# Nanobody design against the Apibacter glycine cleavage system H protein

Target, glycine cleavage system H protein from Apibacter: MNIPSELLYSSKHIWIKIEGVTAHIGITDYAQKQLGDIIYVDINCIGGKLKIDEVFGTLEAIKTVSDLFMPINGKVLELNQELENLPTLVNTDPYGKGWIIKIELQDTTIDHLFNAEKYKELVN

Starting nanobody, numbered sequentially along the chain: QVQLVESGGGLVRTGGSLRLSCAASGSTSRILATKWYRQAPGLQREWIATIFRNGSVEYASSVEGRFTGSRENEETVYLYLNNLEPEDTAVYYCEVLYEGTLDSYWGQGTQVTVSS

Predicted starting complex, target first:
């Protein structure tokens, strides 16, 4: 189970990599293992400002569809277009090429987020 | 199907105490954590505590020192509300996170009203 020490994590299994005023967002290695192979990633919120816990998209696996919950207040700048043709990047490289959206931060509300140590406590 | 039942709300005076409970049923999956939230009229829902499977608890700063969470067993947690103030008046909700899904489940809430 890979849980990079430099990222933040939500209880909904979303990782956040903050890079100045922007962040990359995806699902954790734990989450992709629970879902199995991803067939489809549906993101239709580009340009939208979303609040913590709003749904920003869905993941379709073979037996289930799961909502993706916004981990931080942000405006959605980009989606990862590679996931259209190769959604299993979410499985094989969840913290790298499997990123899902890039956002612009709207504020600094992060008290609800976990560091890697606390996220490991959640999922173990 | 999964069901969550909050209970223990009521009317209390300032300085009073209540014990809320959240009981989950209907799933064979492990519960990873149970979270408590509250929502006062006209305000956004506020996270107040997370009770992990191992029994450890994280609190929002707004309630730390006054509220205490505990895990009774795998399905049931408590939230002890002490030294209540009128500002604690809200509907209190629990949310349960299960292993094996990214979805979470919510109860219908229990009303806490603190009179001055």
């Amino acid at each position: 189970m890979n849980i990079p020490s430099e990222l933040l994590y939500s209880s909904k299994h979303i990782w956040i990599k903050i890079e100045g005023v922007t962040a990359h967002i995806g699902i954790t290695d734990y989450a992709q293992k629970q879902l199995g192979d991803i067939i489809y990633v549906d993101i239709n919120c580009i340009g939208g400002k979303l609040k913590i816990d709003e749904v920003f998209g869905t993941l379709e696996a073979i037996k289930t569809v799961s909502d993706l919950f916004m981990p931080i207040n942000g405006k959605v700048l980009e989606l990862n277009q590679e996931l259209e043709n190769l959604p299993t990047l979410v499985n094989t490289d969840p913290y790298g090429k499997g990123w899902i959206i890039k956002i612009e931060l709207q504020d600094t509300t992060i008290d609800h987020l976990f560091n890697a140590e606390k996220y490991k406590e959640l999922v173990n | 199907q999964v069901q969550l039942v909050e209970s223990g709300g009521g009317l209390v005076r300032t300085g009073g105490s209540l014990r809320l409970s959240c009981a989950a049923s209907g799933s064979t999956s492990r519960i990873l954590a149970t979270k408590w939230y509250r929502q006062a009229p006209g305000l956004q829902r506020e996270w107040i505590a997370t009770i992990f499977r191992n029994g450890s608890v994280e609190y929002a700063s707004s309630v730390e020192g006054r509220f205490t969470g505990s895990r009774e067993n795998e399905e049931t947690v408590y939230l002890y509300l002490n030294n209540l103030e009128p500002e604690d008046t809200a509907v209190y909700y629990c949310e349960v996170l299960y292993e094996g899904t990214l979805d979470s489940y919510w109860g219908q809430g229990t009303q806490v009203t603190v009179s001055s």

All structures and binding outcomes described here were computed, and none was measured.

## 1. T101L

T101L in CDR3 gave a predicted loss. The threonine had made no lasting contact with the target, and the leucine candidate could not be placed reliably, so the contacts offered no explanation. The starting nanobody remained the working design.

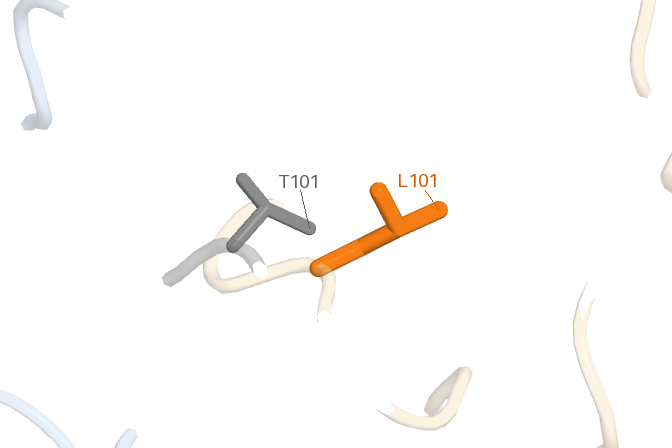
T101L, with no target residue near enough to draw; close-ups show the old side chain in gray, the new one in orange and target residues in blue. Dashes in these pictures mark polar contacts in a single prediction; the discussion ignores those that don't recur across predictions.

## 2. E58M

With E58M in CDR2, computed binding went up sharply. The glutamate had formed a salt bridge with target K118. Methionine gave that up but lay against both K118 and target F114, suggesting that a flexible nonpolar chain suited this patch better than a charge. Elsewhere, binder Y37 gained a hydrogen bond to target D53, and binder Q44 met target K51. This candidate became the working design.

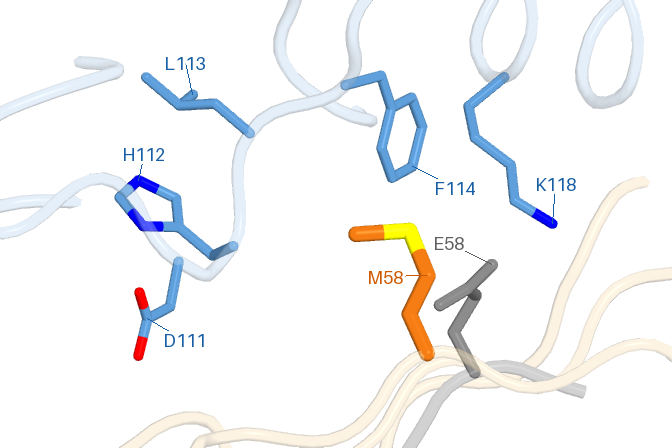
E58M beside target D111, H112, L113, F114 and K118.

## 3. F52N+T101N

F52N in CDR2, together with T101N in CDR3, made a much poorer predicted binder. Binder F52 had rested on target F114 and L122, while T101 had no steady partner. The candidate's placement was uncertain. Replacing an aromatic ring with a small polar group plausibly cost hydrophobic contact, but the two effects could not be separated.

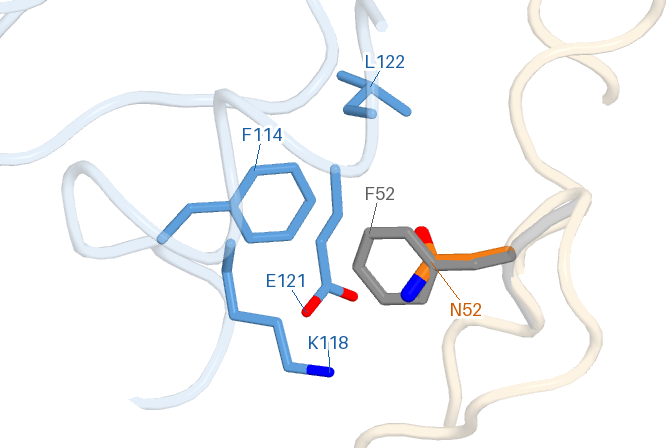
F52N, laid onto the earlier design's pose, with target F114, K118, E121 and L122.

## 4. N54T+D103G

N54T in CDR2 and D103G in CDR3 produced a large predicted gain. In the working design, N54 had only grazed target E121; threonine sat against it and formed a hydrogen bond, and binder F52 also reached E121. Position 103 had no stable contact before or after. Binder Y37 and S61 lost hydrogen bonds to target D53 and D111, and binder L102 left target S66.

A better fit around E121 may have helped, as may removing a charge or freeing the CDR3 backbone. Neither mutation was tested alone, and both entered the working design.

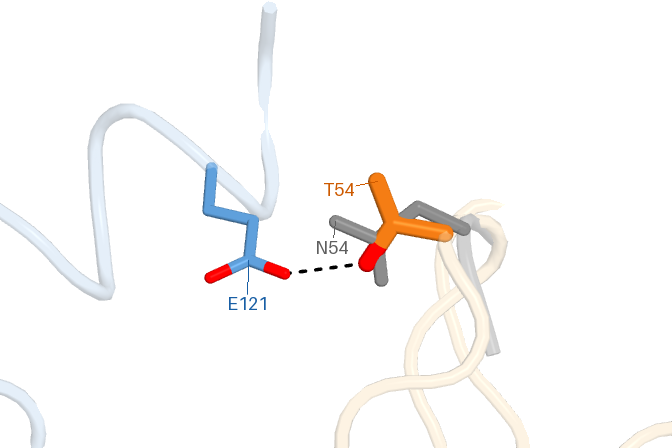
N54T next to target E121.

## 5. S104E

Predicted binding was weaker with S104E in CDR3. The serine had just brushed target K12, whereas glutamate formed a salt bridge with it and touched target F69. However, binder L97 lost its contact with K12. The longer side chain may have disturbed existing packing for little return, since binder E95 already paired with that lysine in the starting design.

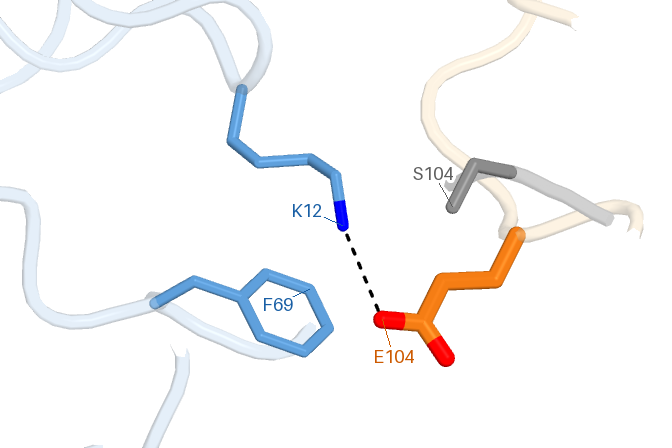
S104E with target K12 and F69.

## 6. L32R

L32R in CDR1 left computed binding about level. Leucine had leaned on target L122. Arginine kept that contact, extended to target V123, and hydrogen-bonded to target Y30 and the backbone of L122 and V123. Binder L102 also reached Y30, while binder L97 lost target K12. The new bonds may merely have repaid the cost of stripping water from arginine. The working design kept L32.

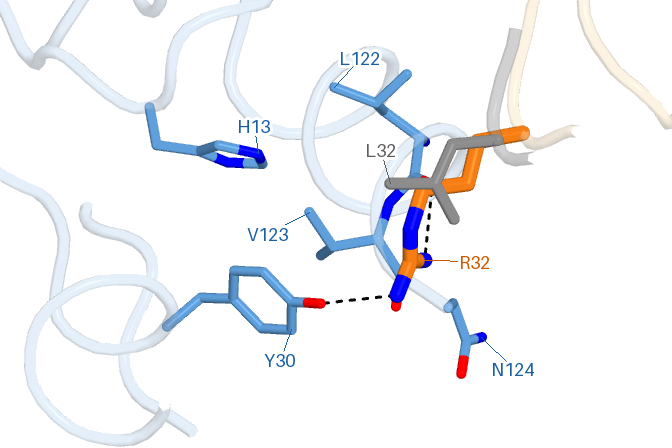
L32R among target H13, Y30, L122, V123 and N124.

## 7. L102S

The candidate carrying L102S in CDR3 was predicted to bind far more weakly. Leucine had nestled against target H13, A31 and L35, and serine held none of them. Binder L32 and L97 also lost their contacts with target L122 and K12. This single mutation suggested that a sizeable hydrophobic side chain at 102 anchored the loop and supported packing beyond it.

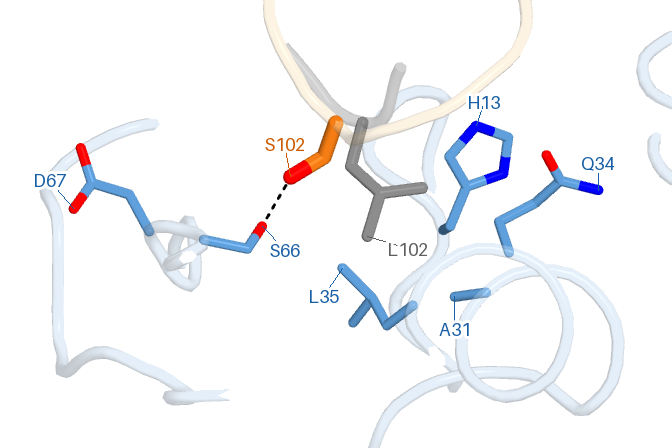
L102S facing target H13, A31, Q34, L35, S66 and D67.

## 8. S56R

S56R in CDR2 made no appreciable difference to predicted binding. Serine had hydrogen-bonded to target K118 and E121. Arginine lay along both and formed a salt bridge with E121, but brought its positive charge close to K118. Attraction and repulsion may have cancelled, and S56 was retained.

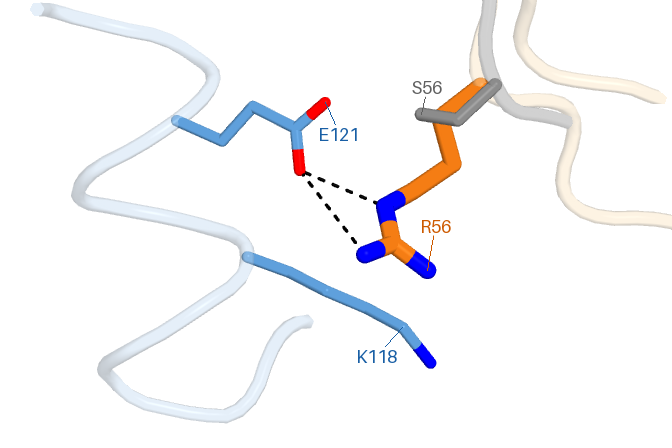
S56R near target K118 and E121.

## 9. R53S+M58I

Combining R53S and M58I, both in CDR2, sent computed binding steeply down. Binder R53 had hydrogen-bonded to the backbone of target N124, a contact the short serine did not keep. Isoleucine at 58 still touched target F114 but no longer K118. Both mutations shortened a side chain and removed a contact, so either could have driven the loss.

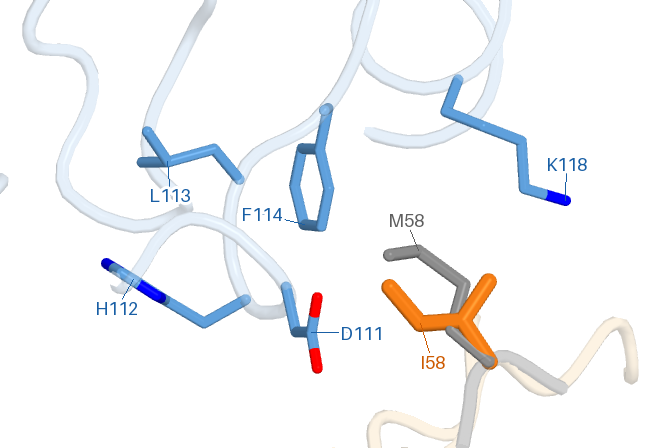
M58I with target D111, H112, L113, F114 and K118.

## 10. L102F

For L102F in CDR3, predicted binding was essentially unchanged. Phenylalanine preserved leucine's contacts with target H13, A31 and L35 and added Q34, while binder S61 regained its hydrogen bond to target D111. Set beside the serine result, this implied that the site needed hydrophobic bulk and could accept either shape. Leucine stayed.

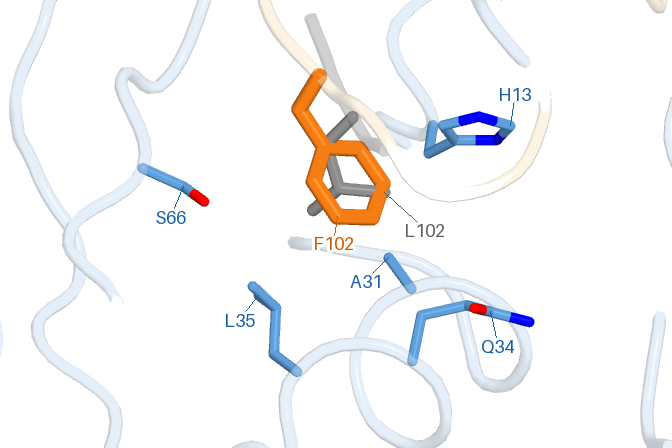
L102F against target H13, A31, Q34, L35 and S66.

## 11. M58Y

M58Y in CDR2 brought a large predicted loss. Methionine had spanned target F114 and K118, but the tyrosine candidate had no dependable modelled position, leaving its contacts unknown. A broad, rigid ring may have fitted poorly where a slender chain could adapt.

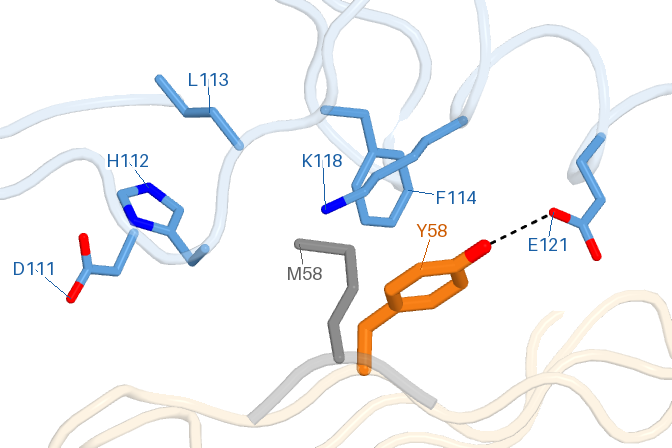
M58Y near target D111, H112, L113, F114, K118 and E121.

## 12. L32Y+G100T

Pairing L32Y in CDR1 with G100T in CDR3 yielded a far poorer predicted binder. Tyrosine kept leucine's contact with target L122 and added a hydrogen bond to target Y30. Glycine at 100 had skimmed target Y30 and Q34, whereas threonine made no steady contact. Binder S61 gained hydrogen bonds to target D111, and binder R30 lost one to the backbone of target N124. The loop may have needed glycine's flexibility, though the tyrosine could also have been responsible.

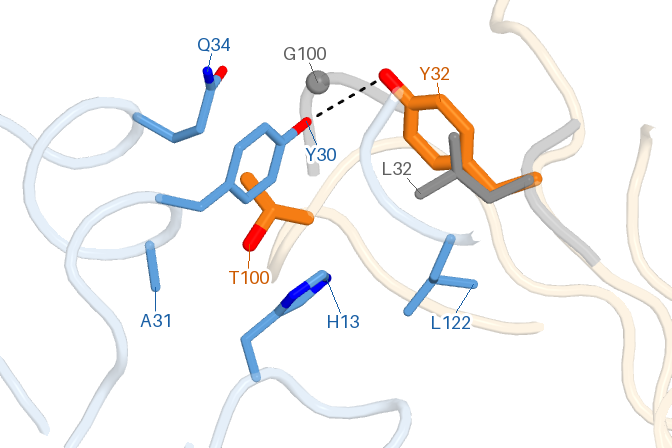
L32Y+G100T with target H13, Y30, A31, Q34 and L122.

## 13. M58E

M58E, which restored the original CDR2 residue, made predicted binding much weaker. The salt bridge with target K118 returned, but contact with target F114 disappeared, and binder F52 no longer touched K118. The preference for methionine thus held in a second background, supporting the inference that nonpolar coverage here was worth more than the charge pair.

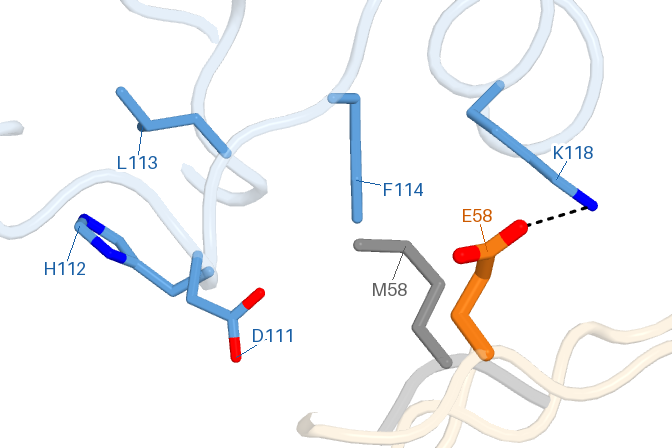
M58E alongside target D111, H112, L113, F114 and K118.

## 14. R53D+S56D

Computed binding fell a long way with R53D+S56D in CDR2. Aspartate at 53 lost arginine's hydrogen bond to the backbone of target N124. At 56, serine's hydrogen bonds gave way to a salt bridge with target K118 and an unfavorable approach to target E121, mirroring arginine's conflict there. Binder L32 also left target L122, although binder S61 bonded to target D111. The lost backbone bond and the charge repulsion were both plausible causes.

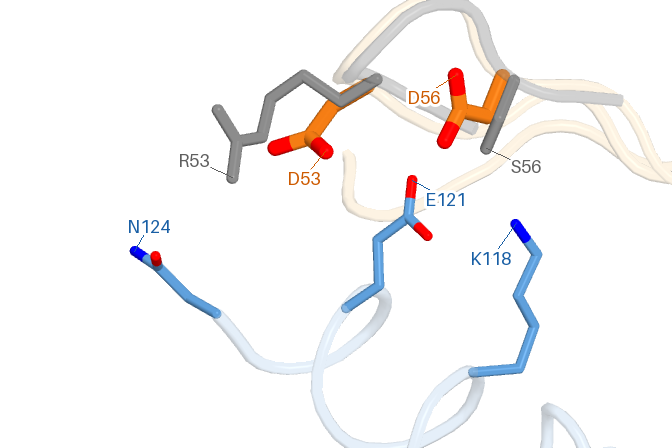
R53D+S56D with target K118, E121 and N124.

## 15. T101I

With T101I in CDR3, predicted binding held roughly steady. Threonine had been in marginal contact with target H13, and isoleucine had no consistent partner. Unlike the leucine tried in an earlier background, isoleucine shares threonine's branching next to the backbone, which may have preserved the loop's shape. The working design kept T101.

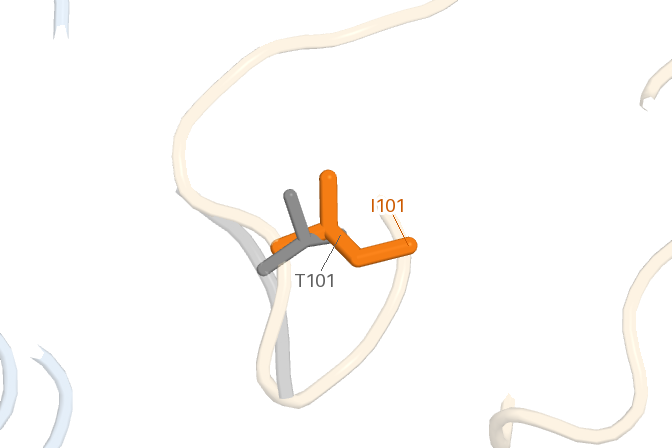
T101I, with no target residue close enough to be shown.

## 16. S56K+S104Y

S56K in CDR2 plus S104Y in CDR3 was predicted to bind much more weakly. Lysine replaced serine's hydrogen bonds to target K118 and E121 with a salt bridge to E121. Tyrosine lay against target K12 and F69, where serine had only brushed K12. These contacts did not explain the loss. The earlier results with arginine at 56 and glutamate at 104 hinted at bulk at 104, but neither mutation was isolated.

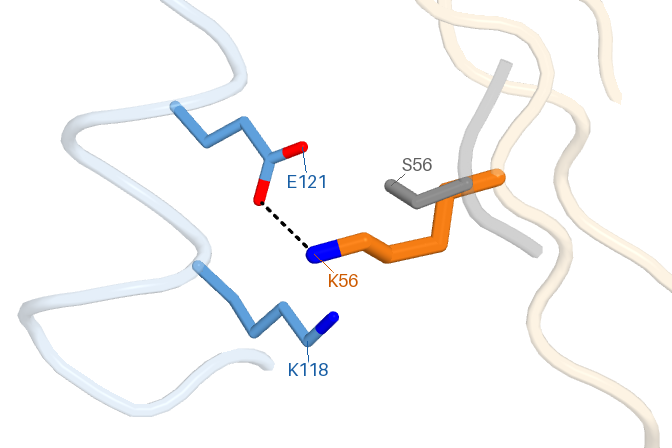
S56K beside target K118 and E121.

## 17. S104G

S104G in CDR3 delivered a predicted gain. Glycine, like serine, made only glancing contact with target K12, but binder L102 recovered its contact with target S66. The benefit was probably indirect, with less bulk or a freer backbone letting the loop settle. That reading also fitted the losses in candidates with glutamate or tyrosine here. S104G joined the working design.

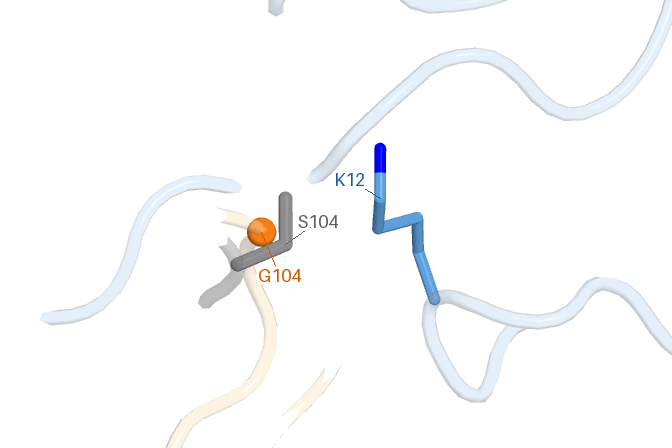
S104G near target K12.

## The resulting design

The best design carried N54T+E58M+D103G+S104G. It was predicted to bind far more tightly than the starting nanobody, with a confidently modelled interface.

Final sequence: QVQLVESGGGLVRTGGSLRLSCAASGSTSRILATKWYRQAPGLQREWIATIFRTGSVMYASSVEGRFTGSRENEETVYLYLNNLEPEDTAVYYCEVLYEGTLGGYWGQGTQVTVSS

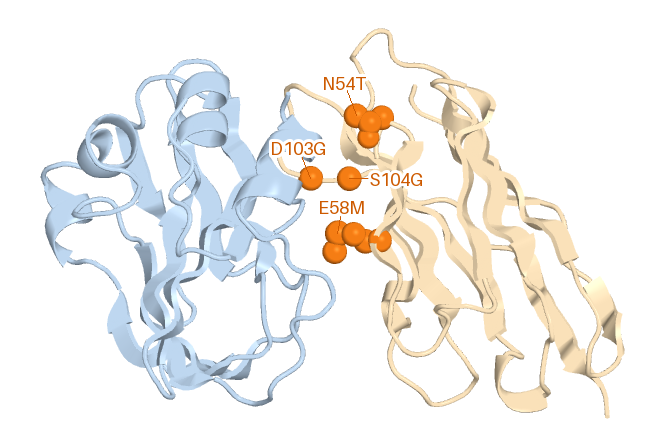
The final complex, with the target in pale blue, the binder in pale orange and side chains that differ from the start as orange spheres.

## What this target wants from a binder

The predictions favored hydrophobic coverage of two target patches. Binder 102 needed a substantial nonpolar side chain, leucine or phenylalanine, against target H13, A31 and L35. Binder 58 did best with methionine across target F114 and K118, beside binder F52, whose ring also covered target E121 and L122.

Around these, the favored design used small hydroxyl side chains, T54 and S56, to bond with target E121, and R53 to reach the backbone of target N124. Binder L32 met target L122, while binder K35, E95 and L97 held target S11 and K12. Framework Q44 touched target K51, and W47 touched target D111 and H112. Support for F52, R53 and T54 came only from paired mutations, and K35, Q44, W47, E95 and L97 were never varied.

In CDR3, the predictions favored glycine at 104 and, less certainly, at 100 and 103. They argued against serine at 102, glutamate or tyrosine at 58, leucine at 101 and long side chains at 104. No candidate with a charge at 56, between the oppositely charged target K118 and E121, improved predicted binding. Overall, well-fitted nonpolar contact served the modelled interface better than added salt bridges.